Nanobody mutations at the surface of a DUF1330 protein

A lone glutamate supplies the only acidic side chain in an arginine-rich site on the target, a DUF1330 domain-containing protein from Micromonosporaceae. The binder is a nanobody (VHH). Every structure here is predicted, and every verdict on binding is computed from those structures rather than measured.

Target sequence: MTDQEPFRIVAVVEMATGHFEAGGRYEDEVLALLGRHGGQVERRLRTGDGGSEVQILAFESRAGYEAVLTDPARLSLRAALGVAAPTTRVLEVSDVP

Starting nanobody: QVQLVESGGGLVQPGGSLRLSCAASGRISDNDLMNWVRQPPGKGLEWVSGILIRSNKITYADSVEGRFTIIRDNDKKMVYLQMTSLKTEDTAVYYCARTDLLTDDTDYEGQGTQVTVSS

Predicted starting complex, target first:
Amino acid sequence: MTDQEPFRIVAVVEMATGHFEAGGRYEDEVLALLGRHGGQVERRLRTGDGGSEVQILAFESRAGYEAVLTDPARLSLRAALGVAAPTTRVLEVSDVP
Amino acid sequence: QVQLVESGGGLVQPGGSLRLSCAASGRISDNDLMNWVRQPPGKGLEWVSGILIRSNKITYADSVEGRFTIIRDNDKKMVYLQMTSLKTEDTAVYYCARTDLLTDDTDYEGQGTQVTVSS
């Protein structure tokens, strides 16, 4: 088996104003989908007001990450939230040697 | 900004078929998911199907899988939804939407197209 670095991202999540708890529950549900796509939460951090999260996520491959993004369960949850859905900035990252 | 125009809705009997069209213009990137989303009468938005521009990966909601087919025509910048075996539960206004998967921003630009399934 080739030893390769996992596909790792940092997700910076901003909850919608007035909807911090709904956004948090959405993120709980989406992160629960990672396992079926070869992903895991390495670290999950939330600001004290609950308005933002920083998530360090690792996947066996980019294909697994893309599978989470296009997972019908995620897409359905997000459509149902409408304006309450969080926004996310994603950074693909690697260890600094 | 992307522009999206839906068409092809109509009145059909249960078991019937329709093909919806979405004309897209403006900037579309590899990270875009082109979607169909619907709003049944008196209800919120329900995601139906999507196709990822980078890979042409297709996904469907459980309620439509096996009955609906999403189709992309790159040359014409068109996305279609071929619907078959229609049920009264499929009655809704159908919207075409673009989602940027890096930011989760979704554009709902069109007025939608009405699909009514009734005897």

Numbering runs sequentially along each chain and follows no antibody scheme. The glutamate, Glu66, lies in the helical part of the target's site, which extends from Arg62 to Ala80. A strand from Thr87 to Val90 forms most of the remainder.

In the starting model, binder Leu33 and Trp47 rest against target Leu75, and Trp47 also meets Pro72. Binder Arg54 forms a salt bridge with target Glu66, while binder Lys57 and Thr59 contact target Thr70. In the nanobody's third binding loop, CDR3, Leu101 touches target Leu69, Thr103 pairs backbones with target Thr88, and Asp104 forms salt bridges with target Arg74 and Arg78. Each round makes one mutation in the incumbent, the best design so far, and is judged against it.

1. What does Leu101→Thr in CDR3 do to binding? Prediction: The variant is predicted to bind more tightly and becomes the incumbent. Threonine lies against target Leu69, as leucine did. The new contacts appear in CDR2, where Leu52 meets target Glu66, Ser55 hydrogen bonds to that glutamate, and Lys57 reaches target Ala67. A shorter side chain at 101 may let the neighbouring loop settle closer to the helix.

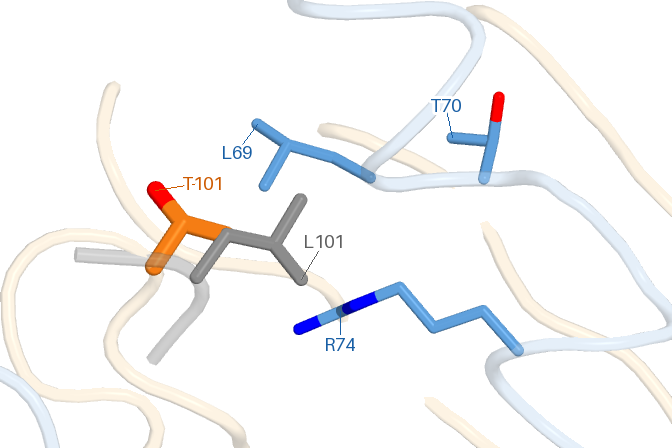
Leu101→Thr is shown with the old side chain in gray, the new one in orange, and target Leu69, Thr70 and Arg74 in blue. Each close-up shows one of several predicted models, with close polar atoms joined by dashes; only those that persist from model to model count as bonds in the text.

2. How does Leu52→His in CDR2 fare? Prediction: This design is predicted to bind far more weakly, so leucine stays. Leucine touches both Glu66 and Thr70 of the target, whereas histidine touches only Thr70. Binder Ser55 also loses its hydrogen bond, and binder Lys57 comes away from target Ala67 and Thr70. The flat, polar ring probably fits poorly in a space that suits an aliphatic side chain.

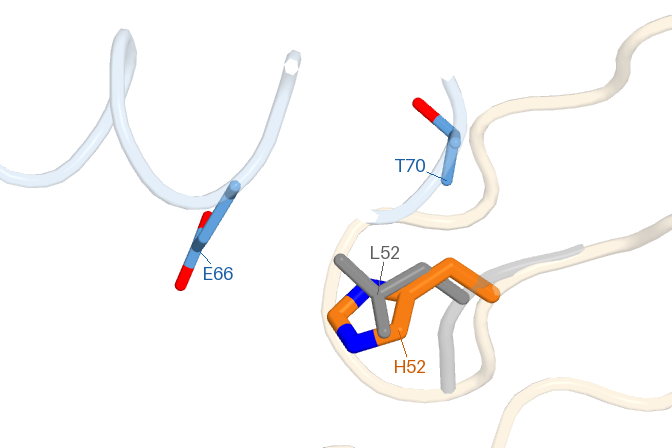
Leu52→His appears beside target Glu66 and Thr70.

3. What follows from Ser55→Tyr, also in CDR2? Prediction: Much worse binding is expected, and the incumbent stands. Tyrosine keeps a hydrogen bond to target Glu66 and even adds packing against it. However, binder Leu52 loses Glu66 and binder Lys57 loses target Ala67. The large ring may make its own contacts at the price of holding the rest of the loop away.

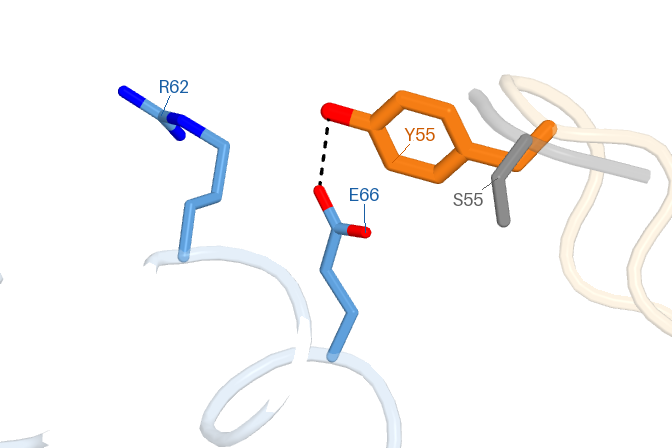
Ser55→Tyr is drawn with target Arg62 and Glu66.

4. What about Ser55→Ile at the same position? Prediction: The variant is predicted to bind about as well as the incumbent, which keeps its serine. Packing against target Glu66 replaces the hydrogen bond. Elsewhere, binder Asp104 gains contacts with target Thr87 and Thr88, while binder Leu33, Lys57 and Leu102 lose some packing. The hydrogen bond thus seems replaceable, which points to bulk or shape as tyrosine's problem.

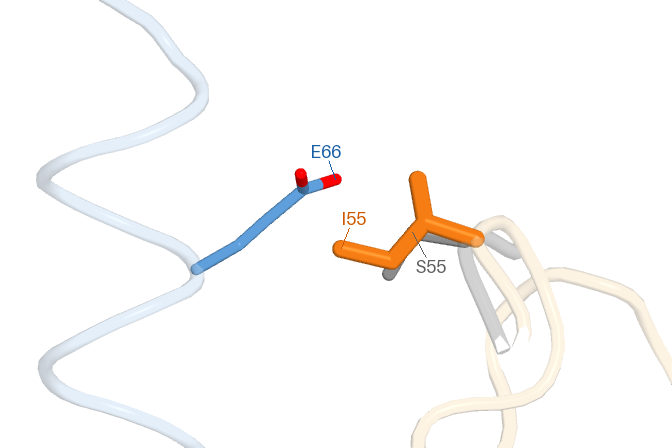
Ser55→Ile is shown next to target Glu66.

5. How does Arg54→Leu in CDR2 compare? Prediction: It is predicted to bind worse and is set aside. In the incumbent, the arginine sits near target Arg62, another positive charge, so removing it might look helpful. Yet leucine finds no lasting partner, binder Ser55 loses its bond to target Glu66, and contacts with target Ala67 and Val90 lapse. Arginine's ability to pair with Glu66, seen in the starting model, may outweigh the repulsion.

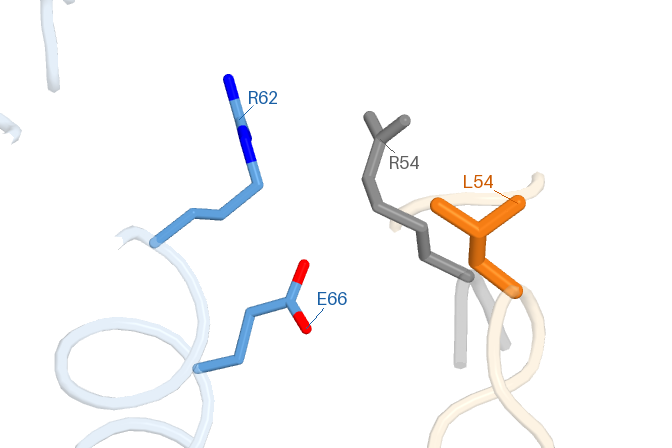
Arg54→Leu appears with target Arg62 and Glu66.

6. What is the effect of Leu52→Ser? Prediction: Modelled binding is far weaker, and the incumbent is unchanged. Where leucine spans target Glu66 and Thr70, serine only grazes Thr70. Binder Ser55 and Lys57 lose their respective holds on target Glu66 and Ala67, although binder Thr59 gains target Pro72. Taken with the histidine result, this suggests that leucine's nonpolar bulk helps seat the whole loop.

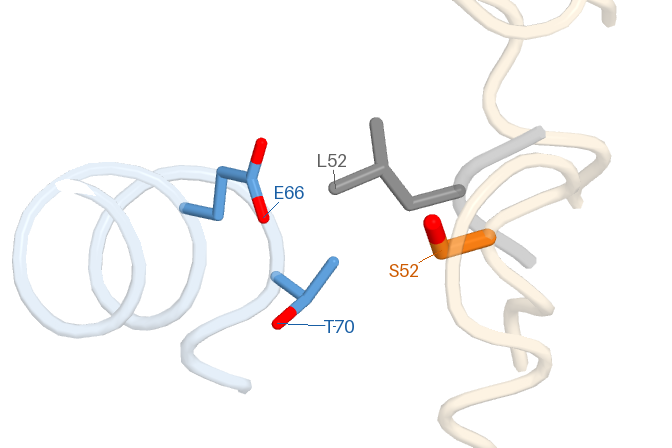
Leu52→Ser is drawn alongside target Glu66 and Thr70.

7. Where does Thr106→Gln in CDR3 leave the design? Prediction: Computed binding is essentially unchanged, and the mutation is not kept. Neither side chain has a consistent contact with the target. Binder Thr101 gains a backbone hydrogen bond with target Tyr65 and binder Asp105 gains one with target Thr88, while binder Leu102 loses target Val90 and binder Leu33 loses target Leu75. These shifts may roughly cancel.

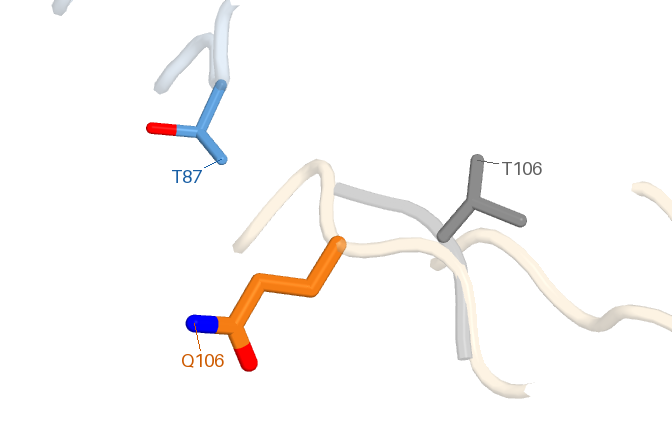
Thr106→Gln is shown with target Thr87, the old binder superimposed on the new pose.

8. What happens with Lys57→Tyr in CDR2? Prediction: The nanobody is predicted to bind more weakly, so lysine remains. Tyrosine preserves the packing against target Ala67 and Thr70 and extends it to Glu66. The contacts do not explain the decline, but they show that touching more of the target need not improve a design.

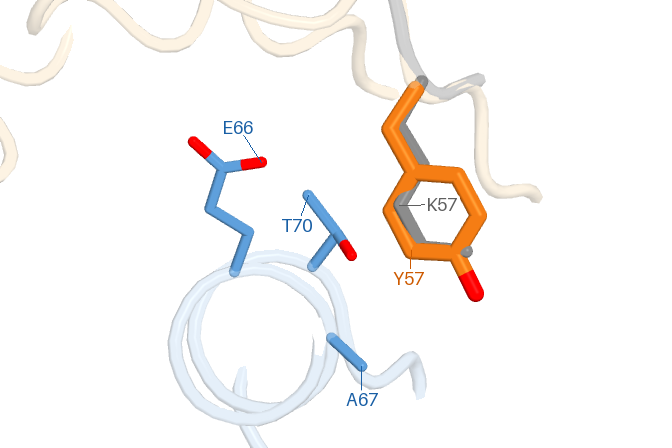
Lys57→Tyr appears with target Glu66, Ala67 and Thr70.

9. How does the design respond to Thr59→His, just past CDR2? Prediction: It is predicted to bind far worse, and threonine is retained. Both residues lie against target Thr70 and hydrogen bond to its backbone, and histidine adds a further bond to Thr70 and contact with Pro72. Meanwhile, binder Lys57 loses target Ala67 and Thr70, and binder Leu102 loses its packing on target Val90. The ring may crowd out Lys57, though that is an uncertain explanation for so large a drop.

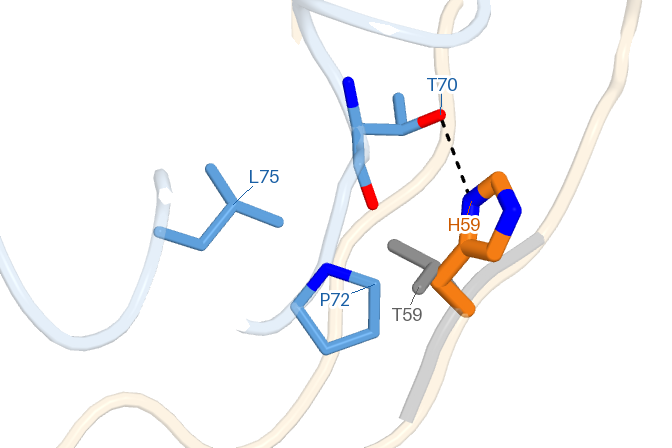
Thr59→His is drawn with target Thr70, Pro72 and Leu75.

10. What comes of Leu33→Val in CDR1? Prediction: Weaker binding is predicted, and the incumbent holds. Leucine reaches target Leu75, but valine, one carbon smaller, merely brushes Leu69 and Thr70. Binder Leu52 slips off target Thr70 and packing on target Val90 is lost, despite new contacts with target Pro72 and Thr88. Valine is plausibly too small to fill this part of the interface.

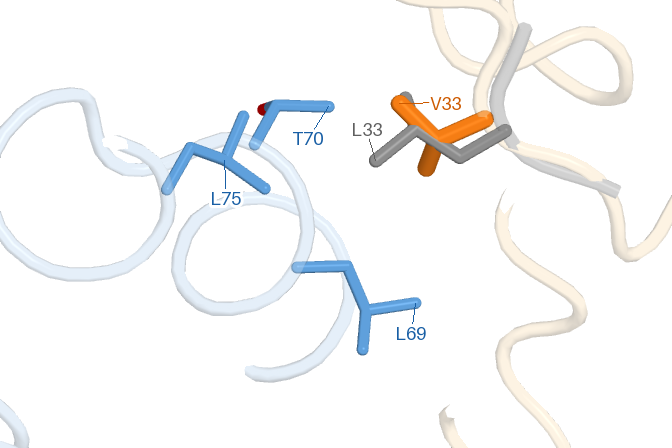
Leu33→Val is shown near target Leu69, Thr70 and Leu75.

11. What does the charge reversal Asp105→Arg in CDR3 do? Prediction: This variant is predicted to bind better and takes over as the incumbent, carrying Thr101 with it. Aspartate has no stable partner, whereas arginine lies against Thr87 on the target's strand. Binder Leu102 also gains a backbone hydrogen bond to target Thr88. No new salt bridge appears, so the benefit may owe more to arginine's reach than to its charge.

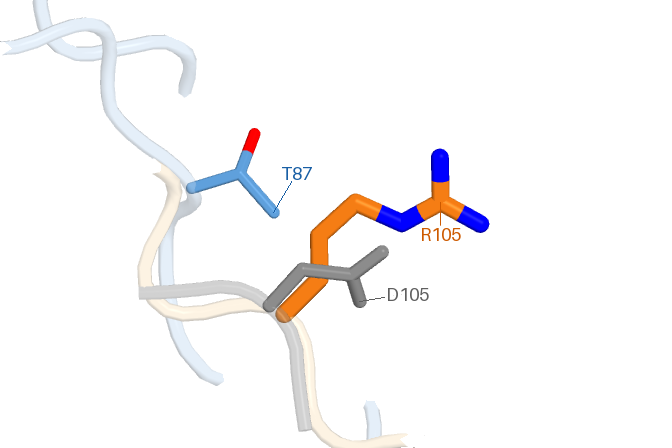
Asp105→Arg appears beside target Thr87.

12. How does Leu102→Arg in the same loop fare? Prediction: It is predicted to bind neither better nor worse, and leucine stays. Arginine gives up the packing on target Val90 and the bond to target Thr88 but preserves the backbone pairing with Val90. That main-chain bond, which either residue can supply, may be what matters most here.

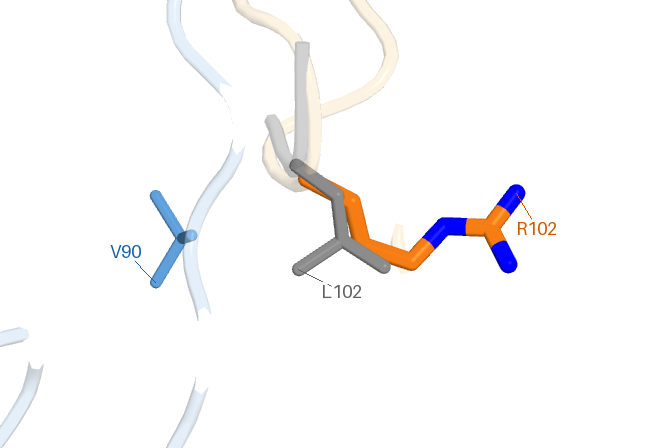
Leu102→Arg is drawn next to target Val90.

13. What results from Leu52→Lys in CDR2? Prediction: The design is predicted to bind much more weakly and is dropped. Leucine in this incumbent touches target Glu66, Leu69 and Thr70. Lysine forms a salt bridge with Glu66 but keeps only the Thr70 packing, while binder Ser55 loses its hydrogen bond and binder Lys57 loses target Ala67. As with histidine and serine, a polar side chain seems unable to replace leucine's nonpolar fit, even with a complementary charge.

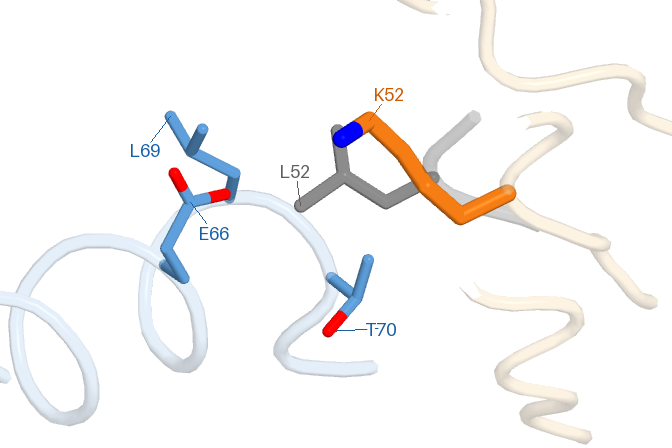
Leu52→Lys is shown with target Glu66, Leu69 and Thr70.

14. How does Leu33→Ile in CDR1 compare? Prediction: Tighter binding is predicted, and Ile33 joins Thr101 and Arg105 in a new incumbent. The side chain switches its packing from target Leu75 to Leu69. Binder Thr59 gains target Pro72, while binder Leu102 stops packing against target Val90. Isoleucine branches close to the backbone as valine does, and its extra carbon probably allows firm contact with Leu69 where valine falls short.

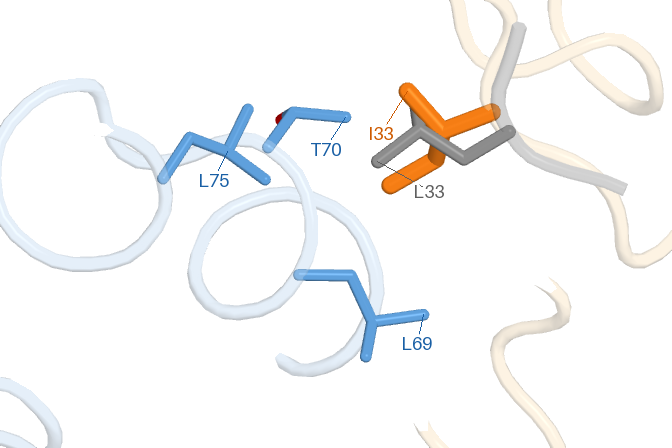
Leu33→Ile appears with target Leu69, Thr70 and Leu75.

15. What is the effect of Asn35→Phe, just after CDR1? Prediction: The variant is predicted to bind far worse, so asparagine is kept. Asparagine only skims target Leu75, and phenylalanine, though larger and more hydrophobic, makes no persistent contact. Binder Trp47 gains target Ser76, and target Thr88 trades a hydrogen bond with binder Leu102 for one with binder Asp104. These changes hardly account for the size of the loss, but the ring might disturb the nanobody's own packing.

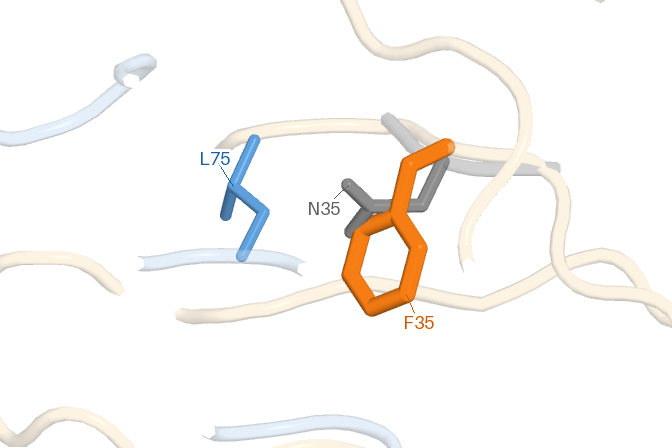
Asn35→Phe is drawn beside target Leu75.

16. What does Ser55→Tyr do with Ile33 and Arg105 in place? Prediction: It is again predicted to bind far more weakly, and serine remains. Tyrosine bonds to and lies against target Glu66, but binder Leu52 once more loses Glu66. Binder Lys57 loses target Ala67, although it gains a hydrogen bond to target Thr70. The same pattern in two backgrounds supports the idea of a local misfit.

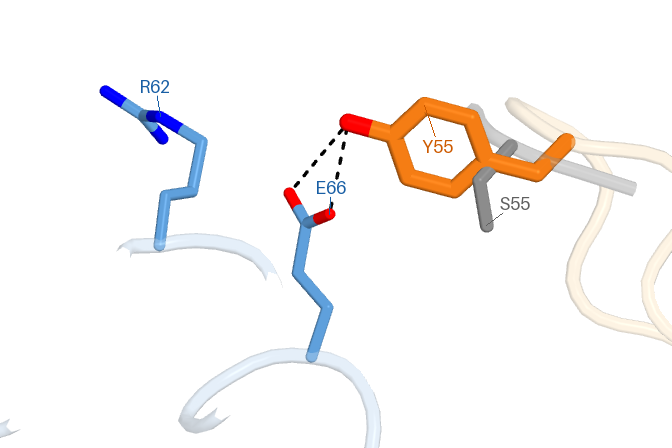
Ser55→Tyr is shown alongside target Arg62 and Glu66.

17. What follows from Thr103→Ser in CDR3? Prediction: Expected binding is about the same, and the incumbent keeps threonine. Both residues make the same main-chain hydrogen bond with target Thr88, so threonine's methyl group appears dispensable. New packing of binder Arg54 against target Arg62, and of binder Leu102 against target Val90, brings no clear advantage.

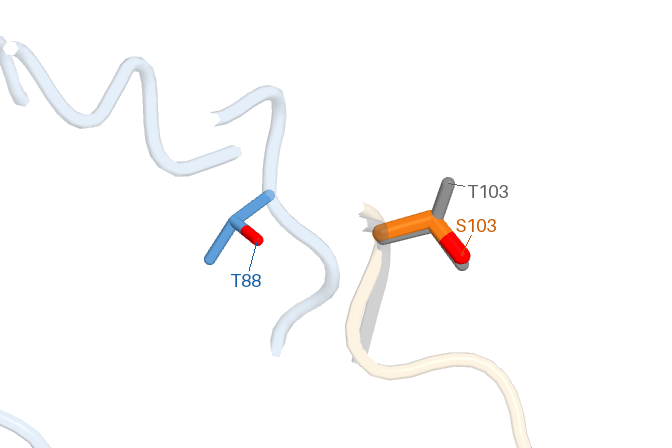
Thr103→Ser appears next to target Thr88.

The best design of the series is the incumbent from round 14, which carries Leu33→Ile, Leu101→Thr and Asp105→Arg. It is predicted to bind far more tightly than the starting nanobody, and its interface is modelled with confidence.

Final nanobody: QVQLVESGGGLVQPGGSLRLSCAASGRISDNDIMNWVRQPPGKGLEWVSGILIRSNKITYADSVEGRFTIIRDNDKKMVYLQMTSLKTEDTAVYYCARTDTLTDRTDYEGQGTQVTVSS

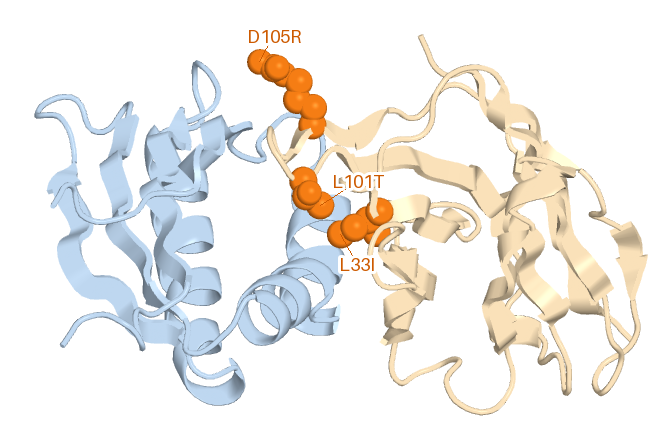
The whole final complex is shown with the target in pale blue, the binder in pale orange, and the side chains that differ from the start as orange spheres.

Against the target's helices, the predictions favor closely fitted nonpolar side chains: binder Ile33 on Leu69, and binder Leu52 across Glu66 and Thr70. Binder Trp47, which is never varied, covers target Pro72 and Leu75. Around this core, they favor threonine at binder positions 59 and 101, asparagine at 35, lysine at 57, and serine or isoleucine at 55. They also favor binder Arg54, which pairs with target Glu66 in the final model despite lying near Arg62.

Along the target's strand, the favored design pairs the backbones of binder residues 102 and 103 with Val90 and Thr88, with some freedom in their side chains, and lays a long arginine at 105 against target Thr87. Binder Asp104 supplies a negative charge for target Arg74 and Arg78, though no mutation tests its contribution.

The predictions weigh most heavily against polar or charged replacements at binder position 52 and bulky rings at 35, 55 and 59. They also disfavor valine at 33, leucine at 54 and tyrosine at 57. Overall, they favor keeping CDR2 seated on the helix over adding a hydrogen bond or salt bridge that costs neighbouring residues their contacts.